# Designing a minibinder against a Streptomyces methyltransferase

The target is a methyltransferase type 11 domain-containing protein from an unclassified Streptomyces. Its site centers on a strand, flanked by a helix and a proline-containing loop. All structures and binding outcomes here come from computation, not experiment.

Target sequence: MTDQFDQLAADWDTTRATGRDDPLCDAIARGGPLPAGPCLELGSGTGLFTPLLAAAFPTVISLDLSERMLRQAAGRSPRRVRADASRLPFPDASVAAVAAIDMLLFPTETARVLAPEGVLLWINQLGEDGPLYLPADDVAAALPGSWQATEAAAGWGSWAILRRT

Starting binder, 89 residues: SLSKEQVENSFELPIPFHVGEGVYLIFFDPDLSDSELKDFLESFPDLDGMKESIKELIKSLGDDEKGKEEKKILRKFLKIIEEIEAEQQ

A model of the two together, with the target as the first chain:
């Protein structure tokens, strides 16, 4: 825990102009206010980004289809669910955020579980070079309802934060 | 020797639960505080189903040292679920 915390502090400097910026870190720093409440991390894998989300949200729940990945995420992500993101086990309008970091978009379930003030964090660590990349306007168009995006490039990738209008 | 996180990884016990026709597994770190567990469990819609899954797990566990510790953790979950339900009526 201490070594992981020291690495996070070294990597997530709020100035992020040093070339060590990460799109998720930049989204948290520059993406505007984030609602308080639980964040669902979709496709969390081994939990590499979960600690950074935990610095921004009071509760992070990681979801992945792979039991093996979820077991490896212990310690990094203390709250984990094996789930298909096309059928999330949460009530309508019950979460503050959904984080999709290099992950497929699940528009119907993402919009369903997000509270009215909730946000989608759409993070692509390699930007357009990532295999799952969609432009922010395409994400906004795919989500049920009416959404707008704030977006930027950072490090080797990009982020968008989508909010209902 | 082993870090606290490595010990906790070896002790993890998944809890199955149902939401509609969906079947899900909960994994968690066993050193979560009561308030952290409560916040986590409040996110789910069907706490009655989760209680039934926990009770079945307790019935299936042995009385050796590992089984006793696993039951202790699962009984903590039940207590917290009952507190959530009492608050919701």
């Amino acid at each position: 825990m201490t070594d992981q915390f020291d690495q996070l502090a070294a990597d997530w400097d709020t100035t992020r102009a040093t070339g060590r910026d990460d799109p998720l870190c930049d989204a948290i720093a520059r993406g505007g206010p984030l609602p308080a409440g639980p964040c669902l991390e979709l496709g969390s894998g081994t939990g590499l980004f979960t600690p950074l989300l935990a610095a921004a949200f009071p509760t992070v729940i990681s979801l992945d289809l792979s039991e093996r990945m979820l077991r490896q995420a212990a310690g990094r992500s203390p709250r984990r669910v094996r789930a298909d993101a096309s059928r999330l086990p949460f009530p309508d309008a019950s979460v503050a955020a959904v984080a999709a970091i290099d992950m497929l978009l699940f528009p119907t379930e993402t919009a369903r579980v997000l509270a009215p003030e909730g946000v989608l964090l759409w993070i692509n660590q390699l930007g357009e070079d990532g295999p799952l990349y969609l432009p922010a306007d395409d994400v906004a168009a795919a989500l049920p309802g009416s959404w707008q995006a704030t977006e930027a490039a950072a490090g080797w990738g990009s982020w968008a934060i989508l909010r209902r209008t | 020797s082993l870090s606290k996180e490595q010990v906790e990884n070896s002790f993890e016990l998944p809890i199955p639960f149902h939401v509609g026709e969906g079947v899900y597994l909960i994994f968690f770190d066993p050193d979560l505080s009561d308030s952290e567990l409560k916040d986590f469990l409040e996110s789910f819609p069907d706490l009655d189903g989760m209680k039934e899954s926990i009770k079945e797990l307790i019935k299936s566990l042995g009385d050796d040292e590992k089984g006793k510790e696993e039951k202790k953790i699962l009984r903590k979950f039940l207590k917290i679920i009952e507190e959530i339900e009492a608050e919701q009526q």

The binder's second strand pairs with the target strand, L25 with target R82 and F27 with target R80, while F40 and F44 cover neighboring nonpolar side chains. Each round changes the working design, the best so far. Residues belong to the binder unless marked as the target's.

## 1. I26E and F44Y

Together, I26E and F44Y give a large predicted loss. No reliable pose remains. Strand residue I26 only grazed target R80, while loop residue F44 rested on target V81 and F90. A charge at 26 or a hydroxyl at 44 may disturb nonpolar packing.

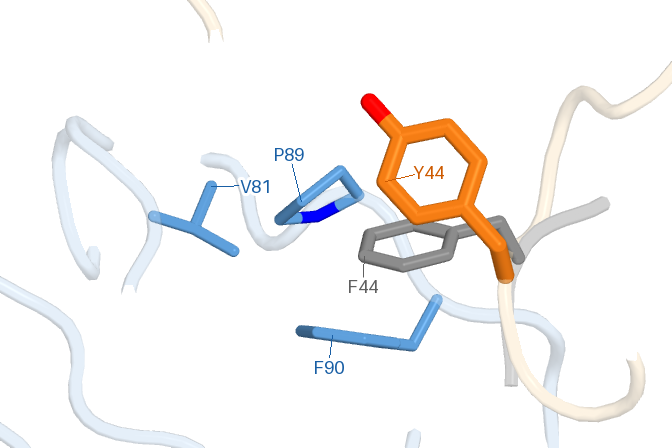
F44Y overlaid on the earlier pose near target V81, P89 and F90, with old side chains gray, new ones orange and target residues blue. These views use one predicted model apiece and draw its polar contacts as dashes; only those that persist from model to model count as bonds in the text.

## 2. E12K and F40R

With E12K and F40R, binding is far less likely by the model, which finds no dependable pose. Loop residue E12 skimmed target R71, and F40, in the second helix, covered target I61, R79 and V81. Both changes put positive charge near arginines, and one removes an aromatic ring, plausibly compounding the cost.

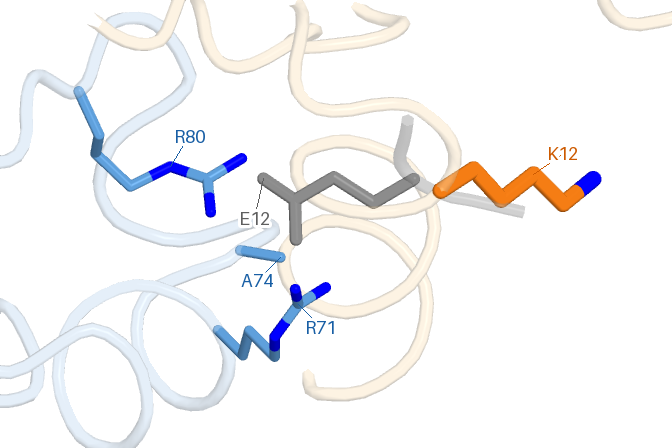
E12K overlaid on the earlier pose near target R71, A74 and R80.

## 3. E5R and D29L

The pair E5R and D29L is computed to be strongly unfavorable. Position 5, in the first helix, makes no lasting target contact either way. Leucine at loop position 29 keeps the backbone hydrogen bond and packing with target P78, but loses aspartate's salt bridge to target R80 and hydrogen bond to the target G75 backbone, the likelier cause.

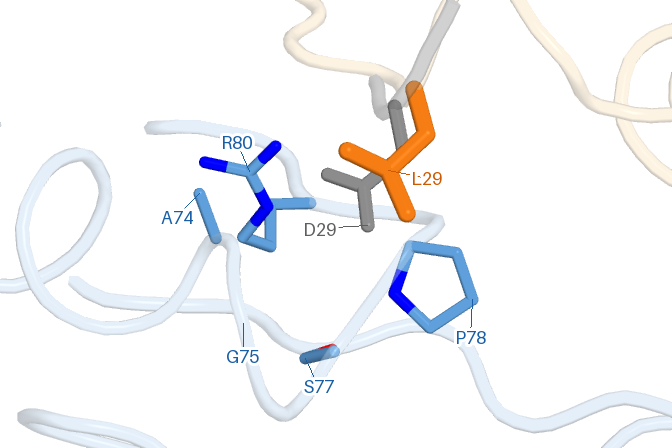
D29L beside target G75, P78 and R80.

## 4. E5Q and D29E

E5Q with D29E brings a large predicted loss. Position 5 stays off the interface, and glutamate keeps aspartate's interactions with target G75, P78 and R80. Although V19 leaves target P89, the contacts hardly explain so large a drop.

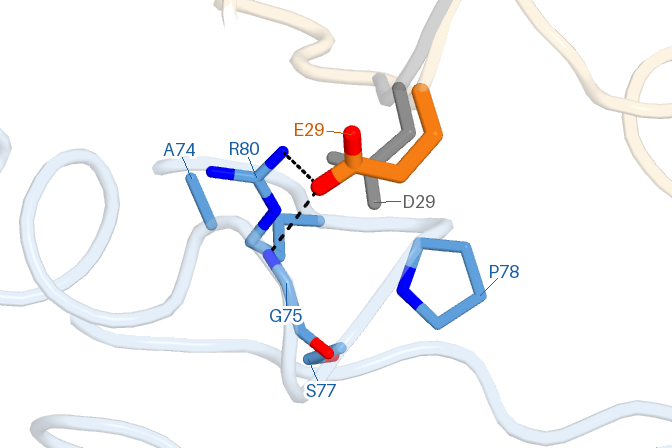
D29E beside target G75, P78 and R80.

## 5. F17D, E21V, E36W and F40Q

Combining F17D, E21V, E36W and F40Q makes binding much less likely by the model, and the pose becomes uncertain. E21 was peripheral, but F17 lay against target P89 and E36 paired with target R79. Removing that salt bridge along with two aromatic rings probably strips away too much support.

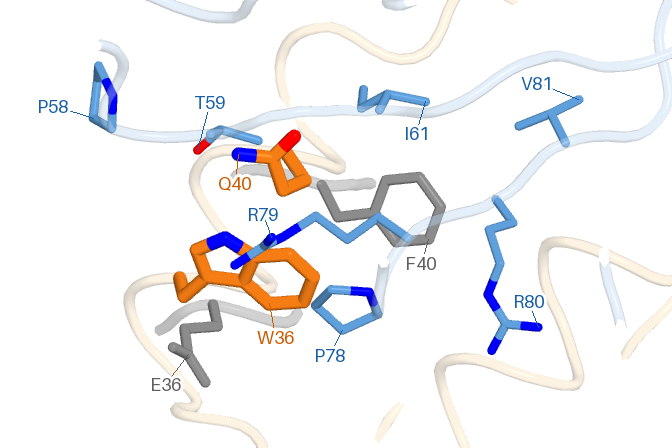
F40Q and E36W overlaid on the earlier pose near target I61, R79 and V81.

## 6. E12D, V23L, Y24L and F40Y

The set E12D, V23L, Y24L and F40Y is computed to be very unfavorable, with no trustworthy pose. E12 and V23 made only glancing contacts. Strand residue Y24 sat against target A83 and P89 and hydrogen-bonded to the target R87 backbone. Leucine's side chain cannot make that bond, though any of the changes could contribute.

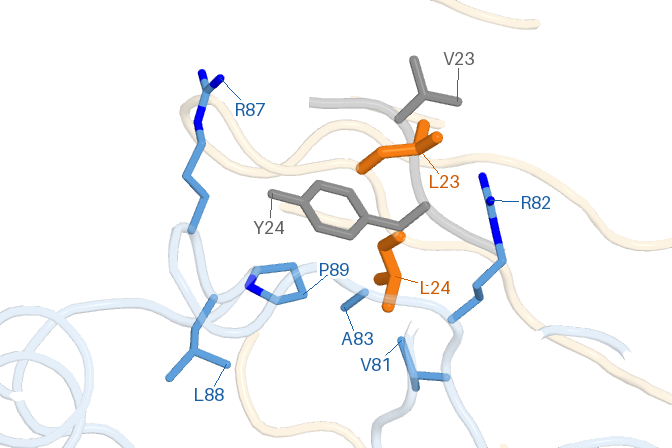
Y24L and V23L near target R82, A83, R87 and P89.

## 7. E12D and P45E

E12D and P45E yield a predicted gain, and both enter the working design. The backbone of D12 now hydrogen-bonds to target R71. In the loop, P45 touched only target P91, whereas E45 also reaches target F90 and forms a backbone hydrogen bond with target P89, which F44 now contacts too. Proline lacks an amide hydrogen, so the benefit may come from freeing the backbone rather than adding charge.

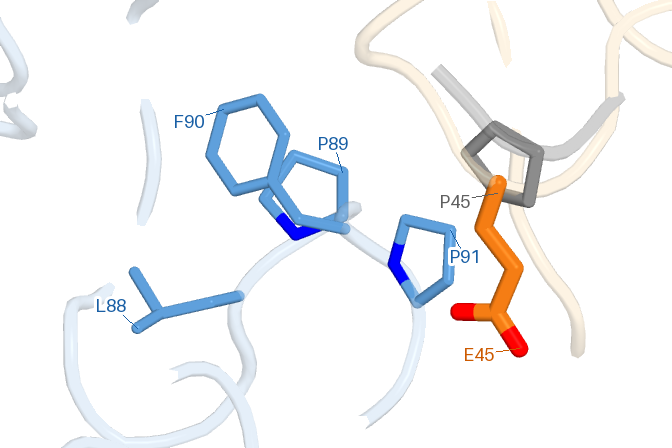
P45E beside target P89, F90 and P91.

## 8. F27N, F28I, D29M and E45W

A large predicted loss follows F27N, F28I, D29M and E45W. The strand slips: position 27 pairs with target R82 instead of R80, and position 29 with target R80 instead of P78. N27 hydrogen-bonds to target E67 but gives up the ring's packing on target L70 and R71, suggesting that the ring helps set the register. Position 28 remains marginal, while W45 loses the backbone bond to target P89.

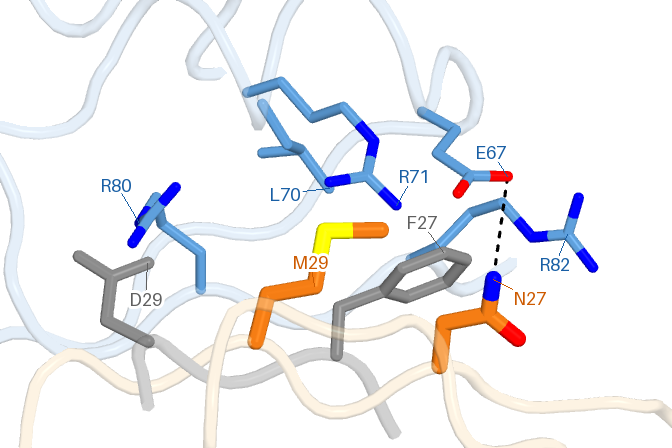
F27N and D29M near target E67, L70, R71, R80 and R82, with the old binder overlaid on the new pose.

## 9. E21K, I26V, F27S and F40Q

By the model, E21K, I26V, F27S and F40Q leave the binder far less likely to bind. No convincing pose emerges. E21 and I26 had little target contact, so the likelier explanation is that polar side chains cannot replace F27 against the target helix and F40 over target I61 and V81.

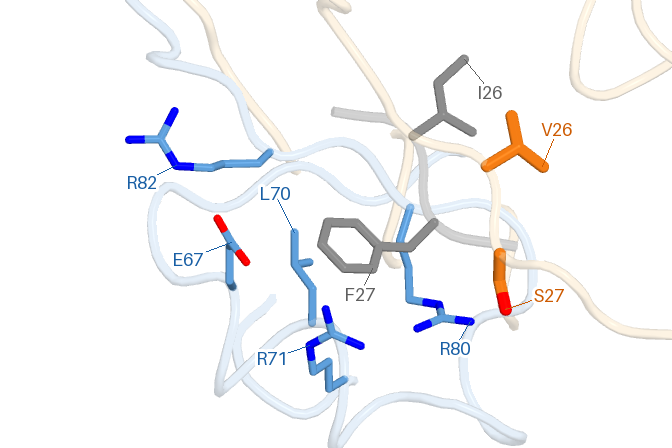
F27S and I26V overlaid on the earlier pose near target E67, L70, R71 and R80.

## 10. V7K, G22H, L25S and F27Y

V7K, G22H, L25S and F27Y are computed to be favorable, and all join the working design. H22 lies against target R87, which glycine scarcely reached. S25 sheds leucine's packing on target E67 and R82 but keeps the backbone pairing, and Y27 preserves the ring's contacts. K7 stays off the interface. Elsewhere, E36 gains salt bridging with target R79 and V19 leaves target P89. The histidine contact may help, but no change is isolated.

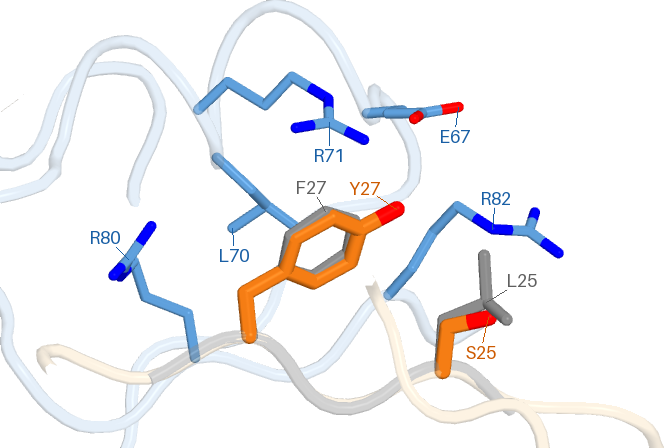
F27Y and L25S beside target E67, L70, R71, R80 and R82.

## 11. S25T and Y27F

S25T and Y27F leave predicted binding about level, so the working design stands. Both positions keep their contacts, although D12 loses its bond to target R71 and F17 leaves target P89. The tyrosine hydroxyl appears dispensable, at least alongside T25.

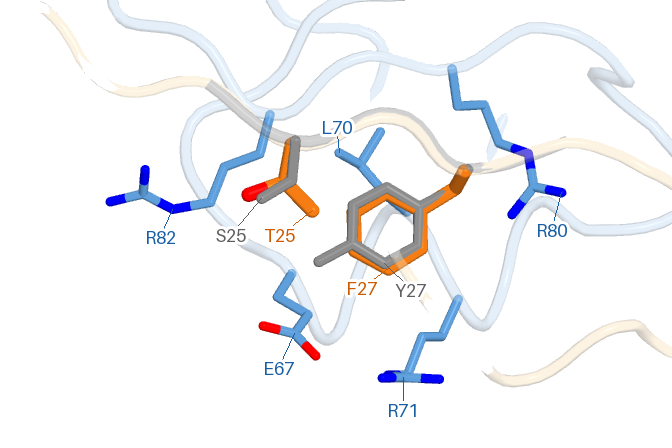
Y27F and S25T beside target E67, L70, R71, R80 and R82.

## 12. Y24H and I26K

For Y24H with I26K, the model gives a large loss and no reliable pose. Histidine may be too short to reproduce tyrosine's bond to the target R87 backbone. Lysine brings charge to a position that brushed target R80 and V81, and that may support the binder's own fold.

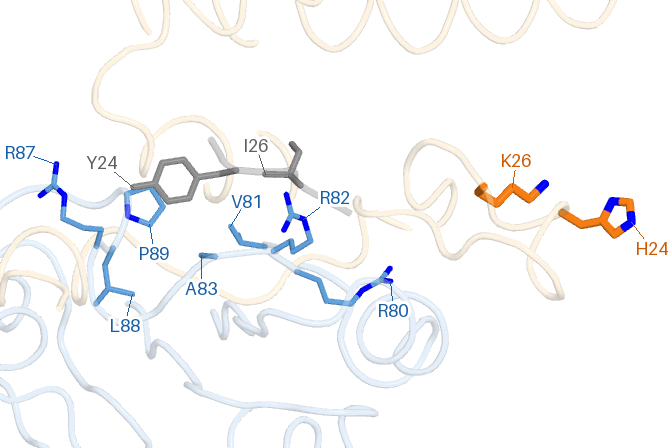
Y24H and I26K overlaid on the earlier pose near target R80, V81, A83, R87 and P89.

## 13. I26D and F44Y

I26D and F44Y are computed to be highly unfavorable, leaving the pose unresolved. Aspartate suits strands poorly, and tyrosine adds a polar group where F44 met target V81, P89 and F90. As in round 1, the two effects cannot be separated.

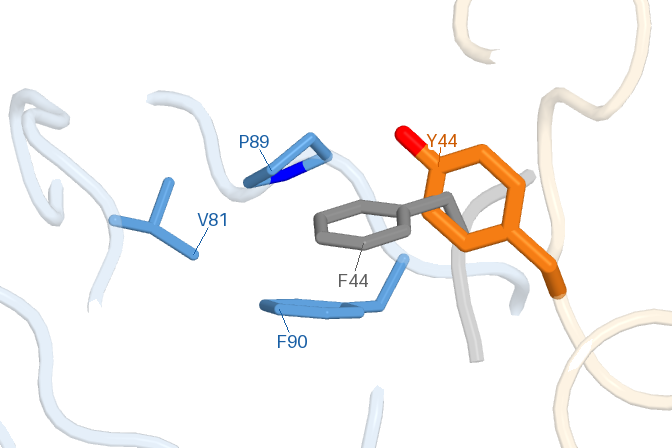
F44Y overlaid on the earlier pose near target V81, P89 and F90.

## 14. Y24W, I26V, E36P and F44Y

Predicted binding falls steeply with Y24W, I26V, E36P and F44Y, and no credible pose survives. Proline removes the acid that paired with target R79 and may distort the second helix. The larger side chains at 24 and 44 could also crowd target P89.

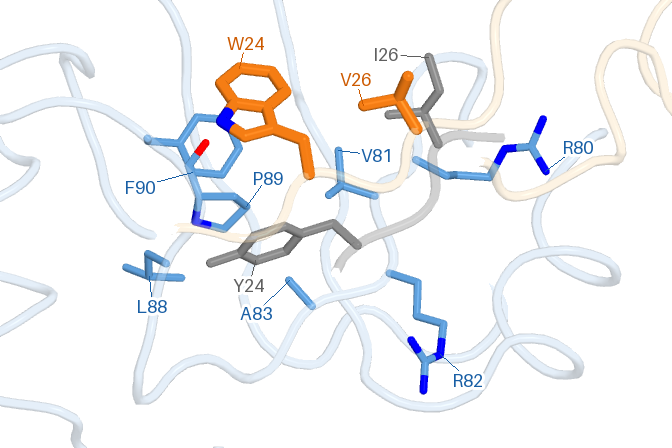
Y24W and I26V near target R80, V81, A83 and P89.

## 15. D29L and F40Y

D29L plus F40Y gives a predicted loss. Y40 keeps phenylalanine's packing and adds a hydrogen bond to the target R80 backbone, and V19 returns to target P89. L29 touches target A74 and P78 but again forfeits the polar bonds to target G75 and R80, which probably outweighs the additions.

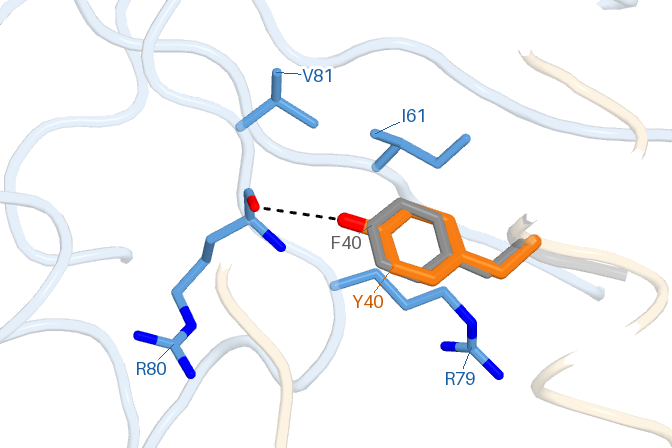
F40Y beside target I61, R79, R80 and V81.

## 16. F28I, E36R, F40Y and F44W

With F28I, E36R, F40Y and F44W, the model finds binding much less likely and offers no firm pose. F28 was marginal, and Y40 held a pose in round 15. Suspicion therefore falls on R36, which could repel target R79, and on W44, which may be too bulky beside target V81 and F90.

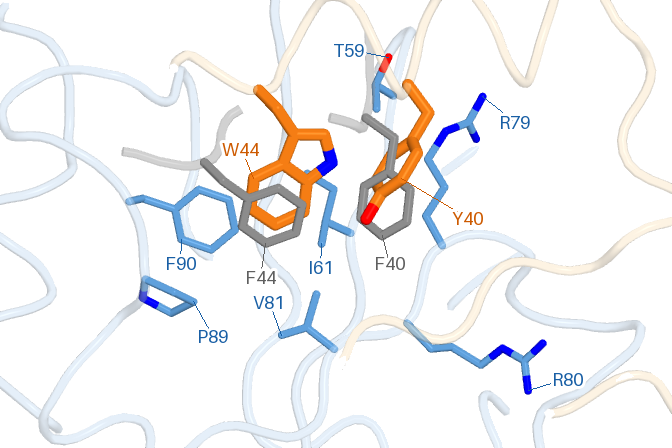
F40Y and F44W near target I61, R79, V81, P89 and F90.

## What the target wants

The best design comes from round 10 and carries V7K, E12D, G22H, L25S, F27Y and P45E. Its predicted binding is far better than the start's, and its interface is modelled with confidence.

Final sequence: SLSKEQKENSFDLPIPFHVGEHVYSIYFDPDLSDSELKDFLESFEDLDGMKESIKELIKSLGDDEKGKEEKKILRKFLKIIEEIEAEQQ

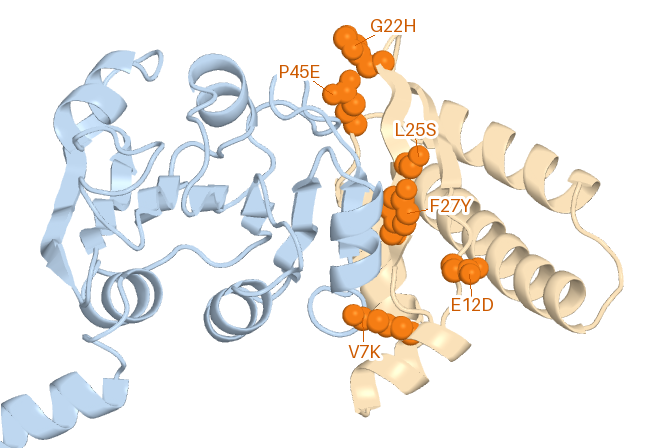
The final complex, with the target pale blue, the binder pale orange and side chains that differ from the start as orange spheres.

The predictions favor a strand paired with target R82 and R80 through positions 25 and 27. Serine or threonine suffices at 25, while 27 suits phenylalanine or tyrosine against the target helix. They also favor acids facing the target's arginines: D29 at target R80 and E36 at target R79.

The best models keep Y24, F40 and F44 over the nonpolar surface around target I61, V81, A83, P89 and F90. They add H22 against target R87 and, at 45, a residue such as glutamate whose backbone can bond to target P89.

The predictions argue against losing the rings at 27 and 40, or replacing Y24, I26, D29, E36 or F44, even conservatively. Because the changes always came in groups, these warnings about single positions remain inferences.